Client: The target is the ribosomal silencing factor RsfS from Gammaproteobacteria, and the binder is an antibody Fv.

Target sequence: MPKIPSEVKKIKKICLEALDDMKAQDVSEIDIDKYSSFASNLIIATGTSSRHLKSISEKIIDTLKDNKIKILGTEGQEAKEWILIDIGDILVNIMTEESREHYDLESLWDREQT

Starting design: VH: QVQLQQSGPELVRPGASVKMSCKASGYSISKENMHWVKQRPGQALEWIGMIIEVYGIITLNQKFRGKATLNVDKSSNTAYMQLSSLTSEDSAVYYCARRYSPYFYWGQGTTLTVSS VL: DIQMTQSPASLSASVGETVTITCRASENIRNRLTWYQQKQGKSPQLLVYNANKLKEGVPSRFSGSGSGTQFSLKINSLQPEDFGGYFCQHNLNFPTTFGGGTKLEVK

Here is the predicted structure of the unmutated complex.
Amino acid sequence: MPKIPSEVKKIKKICLEALDDMKAQDVSEIDIDKYSSFASNLIIATGTSSRHLKSISEKIIDTLKDNKIKILGTEGQEAKEWILIDIGDILVNIMTEESREHYDLESLWDREQT
Amino acid sequence: QVQLQQSGPELVRPGASVKMSCKASGYSISKENMHWVKQRPGQALEWIGMIIEVYGIITLNQKFRGKATLNVDKSSNTAYMQLSSLTSEDSAVYYCARRYSPYFYWGQGTTLTVSS
Amino acid sequence: DIQMTQSPASLSASVGETVTITCRASENIRNRLTWYQQKQGKSPQLLVYNANKLKEGVPSRFSGSGSGTQFSLKINSLQPEDFGGYFCQHNLNFPTTFGGGTKLEVK
């Protein structure tokens, strides 16, 4: 079910503020609405260690819960290199620098910026 | 260790459809990209498209719209490609590939022969 | 779409020779150019990525060069196992596209 634009903006703000508070690096936002059947925003951020990734993800999850925002799922909470938080319209990826370079999510959809 | 195991060769008649598979091991394909590539002898390889199941993303090369359909079954960790309305121009080796930049890790290929 | 033009389409050479294969992109692709080797009946094998970076385990007789729109793969002192197919791919955006390939044959 698509969320209304103001709700998506609120959720995105929560995610971005939590990323900043937890000192995540190189935060990138990509509009994927024309490529995805259900999501409109991809957020990608870098953490410095597996512990840092976990701490960032826990902060985001806790803050979303405090604001009564439903999380559809998480993947890789126990992973060392890449955690995904699925919020429906917004997909948050928290990655080590090495994994971010290799998975290279930005280049998969950023075709307009050659 | 990451491996991509593709289904066996197919011999089909024109006008039919075929569904080929690509089973991943050593990683979960649900959040990762899976690409498909066509190779005919004497021609350049052609990128068919990609799927990232958890993102709800399917991106097809315009040339393959209406020809190829991509799916993932995350319970079996297997990607599928269906080709429809087959003609002799669809006879080729088809690869699945995992993009782990700057590399693509390729499956062994599935040979499709379309003959009357 | 970005078109990749590869030359030559075929090339005959002897063991010990040095050969060069080229790819030209229709648009600036920075360094997002990959070279593959493909033996008959086998899947492609990565040789060079980001135009000039050699994949670990690939012999140093292989080298890539170029940026922007002009790229080359050079193979010094050809060995018997080097004969086969070679092609380039750009990885800048979608659709990713491939050069037409070069068949390197023993003379």

How does the antibody sit?

Consultant: The structures and binding outcomes here are all computed estimates, and none has been measured. HC and LC mark the antibody's heavy and light chains, each numbered sequentially; unprefixed residues belong to the target.

In CDR-H2, HC Y55 lies against the strand residues L42, L84 and L91 and hydrogen-bonds to N93, while HC G56 bonds to S37 in a loop. CDR-H1 meets E75, W82 and Y103. CDR-H3 covers the helical H102 and Y103, with HC R99 forming a salt bridge to D104 just beyond. CDR-L3 reaches L108, R111 and T114.

Client: What happens with HC N33W, HC Y100L and HC S101Y together?

Consultant: Predicted affinity decreases, and the mutant has no reliable placement on the target. Originally, HC N33 grazes L108, HC Y100 rests against H102 and Y103, and HC S101 hydrogen-bonds to H102. Two much larger side chains may crowd this area, but the changes cannot be judged separately.

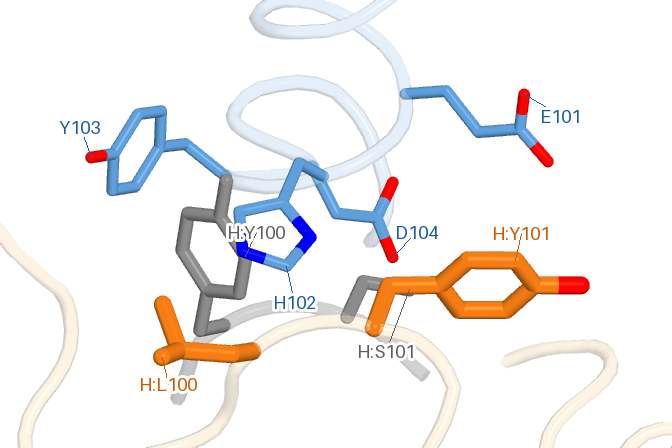
HC S101Y and HC Y100L near H102 and Y103, with old side chains in gray, new ones in orange and target residues in blue. Throughout, dashed lines are the polar contacts of just the one model drawn; the description keeps to bonds found in a majority of the models.

Client: And HC N33Q, HC S101A and LC F94I?

Consultant: This mutant is predicted to boost binding greatly, and it becomes the parent sequence. The longer HC Q33 hydrogen-bonds to the backbone of Y103 and settles against L108. HC A101 keeps the bonds to H102, which use its backbone and need no serine hydroxyl. LC I94 only skims L108, where phenylalanine met both L108 and R111. Nearby, HC R99 gains a bond to the D104 backbone, while HC E32 loses its bond to Y103. Glutamine's reach is a plausible contributor, though no change is tested alone.

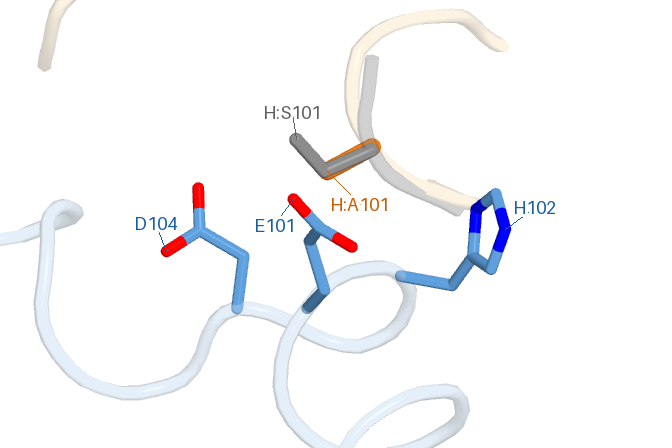
HC S101A beside E101, H102 and D104.

Client: What does HC K31D do?

Consultant: It is computed to be unfavorable. In CDR-H1, lysine hydrogen-bonds to the W82 backbone and lies along W82 and L84. Aspartate keeps the W82 contact and gains a salt bridge to K80, but loses the backbone bond and puts negative charge near E75. Repulsion and shorter reach probably outweigh the new pairing.

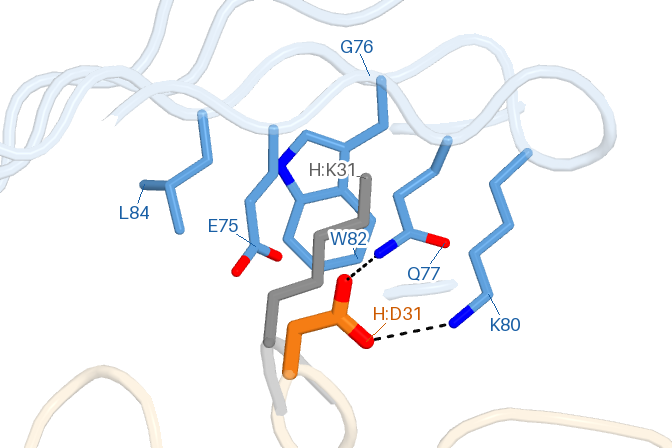
HC K31D among E75, K80, W82 and L84.

Client: How about HC E32P, HC R99G and LC L92H?

Consultant: Predicted affinity decreases sharply, with no dependable bound structure. In the parent sequence, HC E32 contacts W82 and Y103, HC R99 pairs with D104, and LC L92 brushes S107. Proline restricts a backbone and glycine loosens it, so either could disturb its loop.

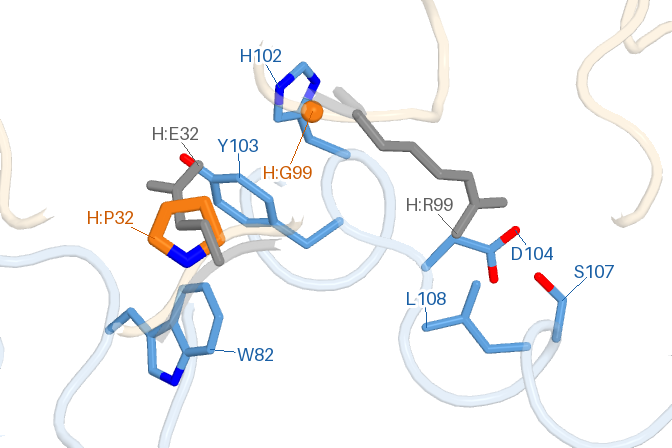
HC R99G and HC E32P near W82, Y103 and D104.

Client: What about HC I52Y, in CDR-H2?

Consultant: That change is predicted to diminish binding. Isoleucine hardly reaches L108, whereas tyrosine presses against L105 and L108. However, HC S30, HC K31 and HC Q33 lose their hydrogen bonds to E75, W82 and Y103, respectively. The ring may win its contacts by displacing CDR-H1.

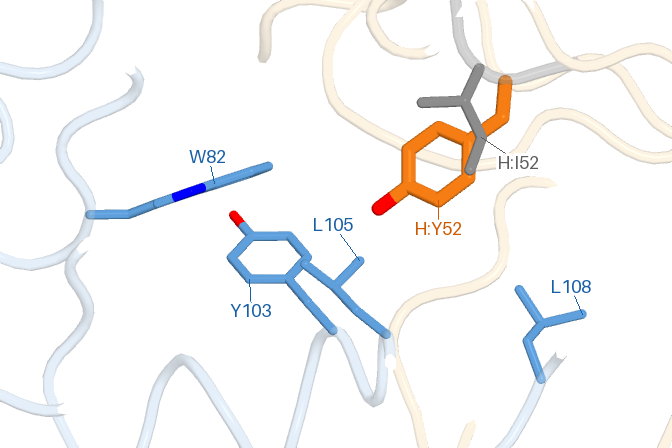
HC I52Y with W82, Y103, L105 and L108.

Client: Suppose we combine HC Q33F, HC V54P and LC I94V?

Consultant: The combination is computed to be strongly unfavorable, and its position on the target is uncertain. Phenylalanine cannot make the side-chain bond that HC Q33 offers Y103, and proline may reshape the loop where HC V54 meets L84. LC I94 has only a faint contact with L108 to lose. Which change matters most is unresolved.

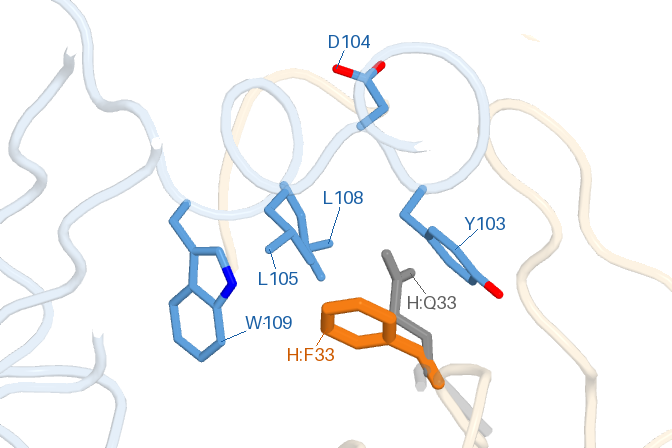
HC Q33F near Y103, D104 and L108.

Client: And HC S30I, HC R99Q and LC I94L?

Consultant: Predicted affinity decreases steeply, again without a trustworthy pose. Isoleucine lacks the hydroxyl that HC S30 presents to E75, and glutamine lacks the charge that pairs HC R99 with D104. The LC change swaps isomers near L108. The loss cannot be assigned to any one of them.

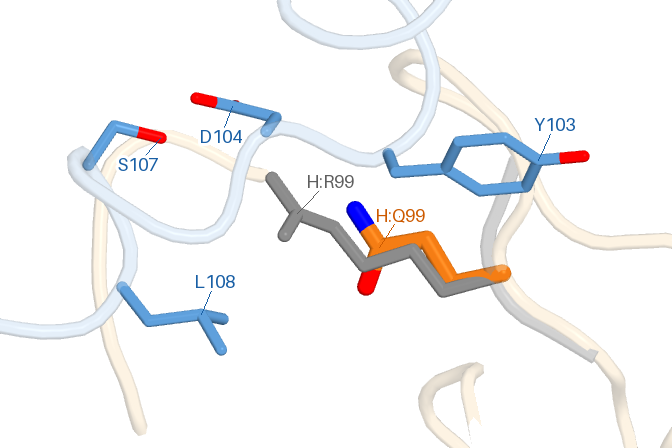
HC R99Q near D104 and S107, with the mutant overlaid on the parent sequence's pose.

Client: What does HC I58F do by itself?

Consultant: Predicted affinity is essentially unchanged, so the parent sequence stays. Either side chain makes only glancing contact with Y35, which suggests that this edge of CDR-H2 gives a ring little to grip.

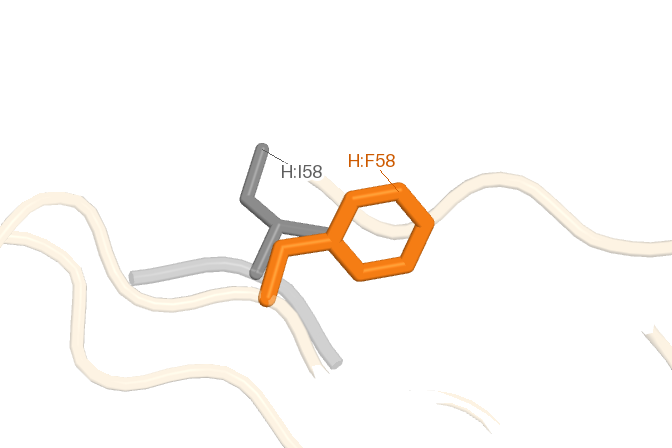
HC I58F, with no target residue near enough to be drawn.

Client: What if HC I58F comes with HC E32Y and HC R99Q?

Consultant: Together they are predicted to diminish binding severely, and no convincing complex emerges. Since HC I58F is neutral alone, suspicion falls on the other two. One puts a bulky ring where HC E32 meets W82 and Y103; the other removes the charge facing D104.

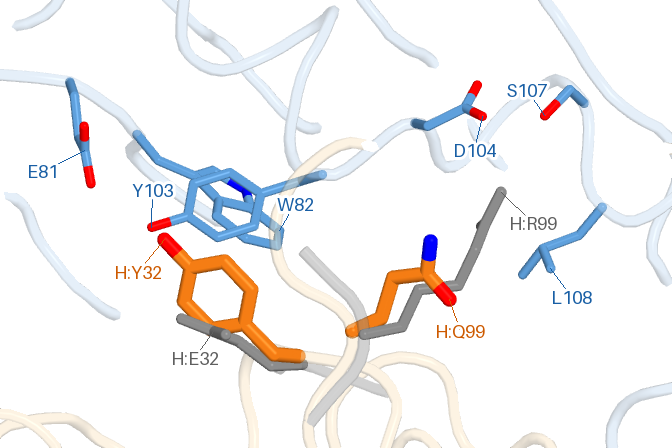
HC R99Q and HC E32Y near W82, Y103 and D104, with the mutant superimposed on the parent sequence's pose.

Client: How do HC S28Q, HC V54P and HC G56Q fare?

Consultant: They are computed to be highly unfavorable, leaving the binding arrangement unclear. HC S28 is marginal to E75, but HC V54 contacts L84 and HC G56 bonds to S37 through its backbone. Adding proline and removing glycine could distort this CDR-H2 turn, though that is an inference.

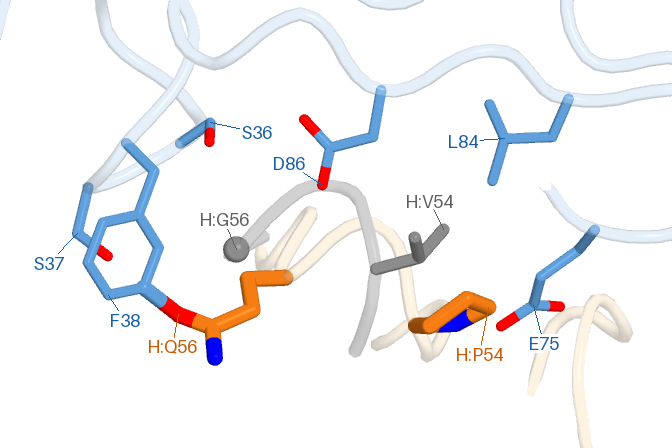
HC G56Q and HC V54P near S36, S37 and L84.

Client: And HC R99Y alone?

Consultant: It is computed to be about neutral and is not carried forward. Tyrosine gives up the salt bridge, yet hydrogen-bonds to D104 and lies against both D104 and L108. LC I94 also closes on L108, while bonds to E75, W82 and S37 disappear elsewhere. A positive charge therefore seems dispensable here if other contacts compensate.

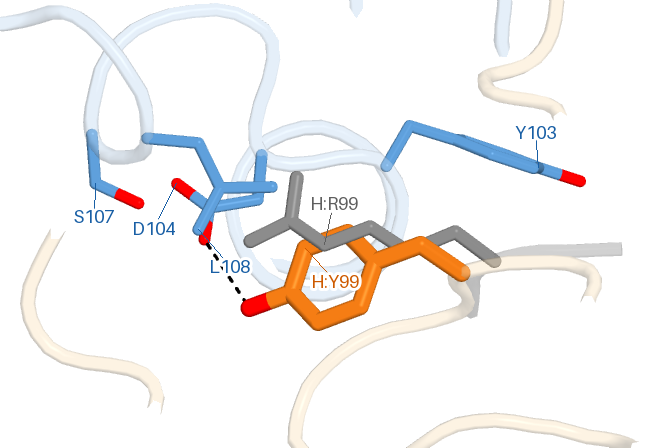
HC R99Y beside D104, S107 and L108.

Client: What happens with HC Y55E?

Consultant: Predicted affinity decreases. Glutamate preserves the hydrogen bonds to S36 and N93 and the contact with L91, but loses L42 and L105. Neighboring CDR-H2 residues find new bonds to Y35 and S36 while giving up one to S37. This leucine-rich patch probably suits an aromatic ring better than a charge.

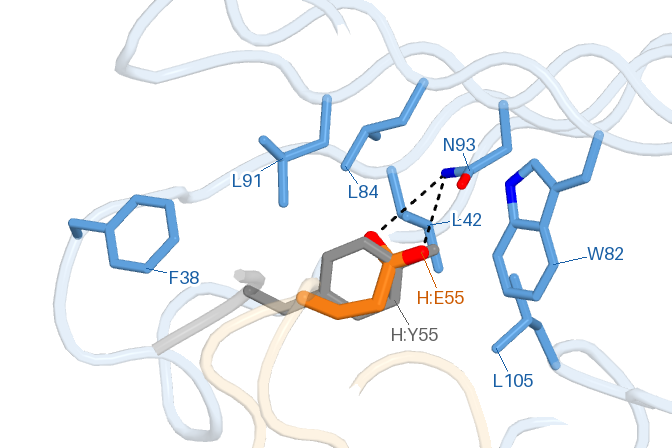
HC Y55E among L42, L84, L91, N93 and L105.

Client: And next door, HC V54L?

Consultant: This change is predicted to boost binding, and it joins the parent sequence. Valine contacts L84; leucine keeps that contact and extends to E75, while LC I94 draws closer to L108. The added nonpolar reach over the strands apparently outweighs the lost bonds from HC S30 to E75 and from HC R99 to the D104 backbone.

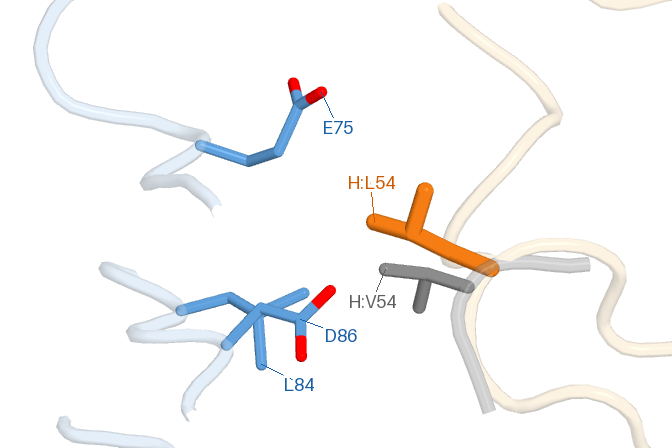
HC V54L with E75, L84 and D86.

Client: What about HC G56H?

Consultant: It is computed to be unfavorable. Histidine retains the backbone pairing with S37 and adds contact with F38, but the other bond to S37 goes, as does the contact between HC M50 and L108. The turn may prefer glycine's small size and backbone freedom.

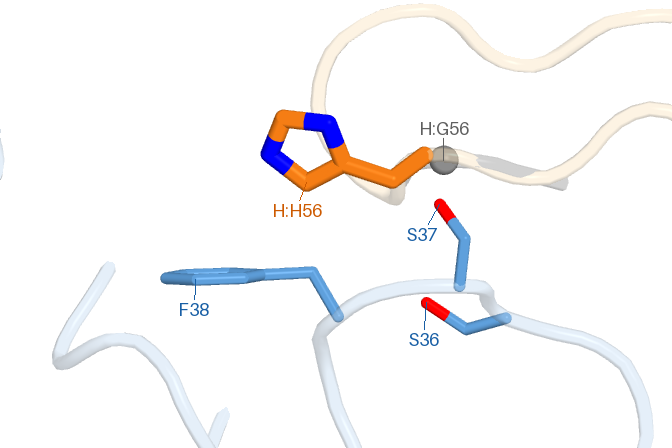
HC G56H beside S36, S37 and F38.

Client: How do HC K31D, HC E32Y and HC R99Q do together?

Consultant: Predicted affinity decreases markedly, and the mutant cannot be placed with confidence. The changes affect residues that meet W82, Y103 and D104, respectively. HC K31D is unfavorable alone in the earlier parent sequence, and the other two recur from another unfavorable mutant, but their shares remain unknown.

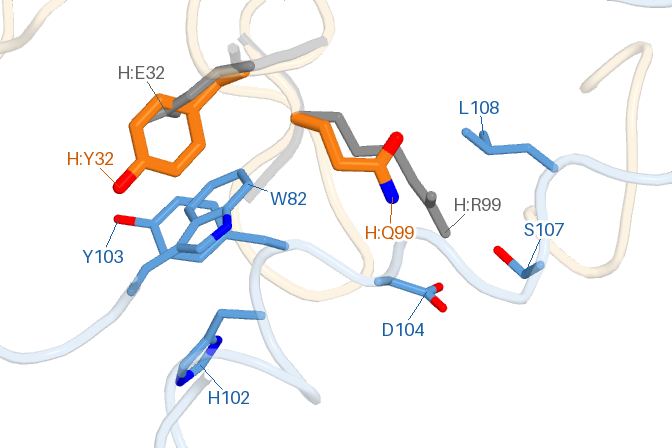
HC E32Y and HC R99Q near W82, Y103 and D104, with the mutant laid over the parent sequence's pose.

Client: And LC P95F, in CDR-L3?

Consultant: It is predicted to diminish binding. Proline makes no lasting target contact, while phenylalanine reaches D110 and R111. Meanwhile, HC Q33 and HC M50 lose L108, and HC I57 loses W109. Proline may be holding a loop shape that supports those more central contacts.

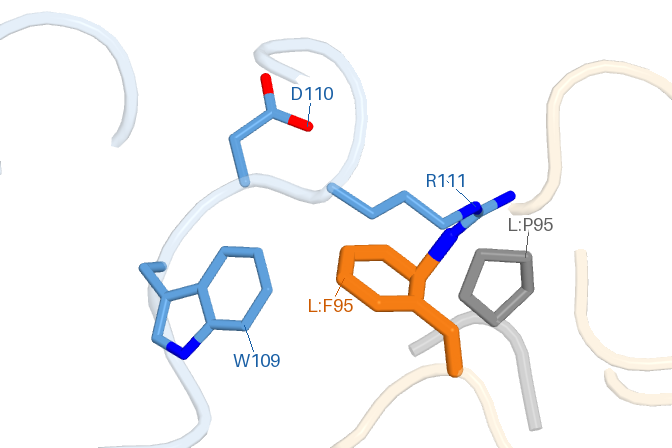
LC P95F near W109, D110 and R111.

Client: Which design comes out best overall?

Consultant: The one carrying HC N33Q, HC V54L, HC S101A and LC F94I. Its predicted affinity is far higher than the starting design's, and its modelled interface is moderately confident.

Final design: VH: QVQLQQSGPELVRPGASVKMSCKASGYSISKEQMHWVKQRPGQALEWIGMIIELYGIITLNQKFRGKATLNVDKSSNTAYMQLSSLTSEDSAVYYCARRYAPYFYWGQGTTLTVSS VL: DIQMTQSPASLSASVGETVTITCRASENIRNRLTWYQQKQGKSPQLLVYNANKLKEGVPSRFSGSGSGTQFSLKINSLQPEDFGGYFCQHNLNIPTTFGGGTKLEVK

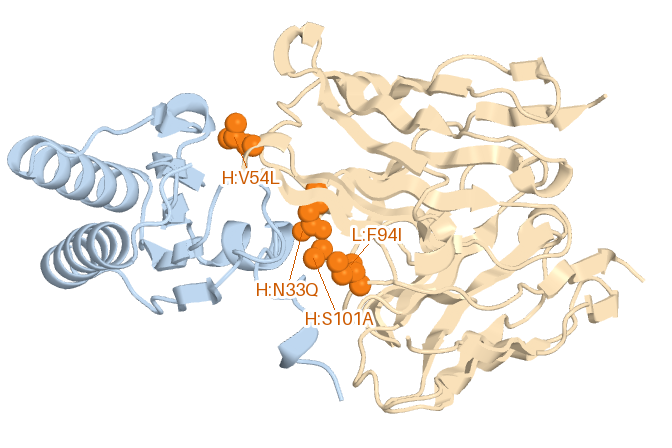
The whole final complex, with the target in pale blue, the binder in pale orange and side chains that differ from the start as orange spheres.

Client: So what does this target want from a binder?

Consultant: The predictions favor nonpolar cover for the strands around L42, L84 and L91: leucine at HC 54 and tyrosine at HC 55, which also bonds to N93. They favor glycine at HC 56 against S37 and lysine at HC 31 by W82.

Along H102 to W109, the best design uses glutamine at HC 33 to reach the target backbone, tyrosine at HC 100 and a small residue at HC 101, though none of these is tested alone. HC 99 can engage D104 with arginine or tyrosine, while HC M50 and HC I57 cover L108 and W109.

The predictions argue against acidic residues at HC 31 or HC 55, and against rings at HC 52, HC 56 or LC 95 in place of isoleucine, glycine and proline, since those gain contacts while costing others. New prolines at HC 32 or HC 54 also warrant caution, although that evidence comes only from combined changes.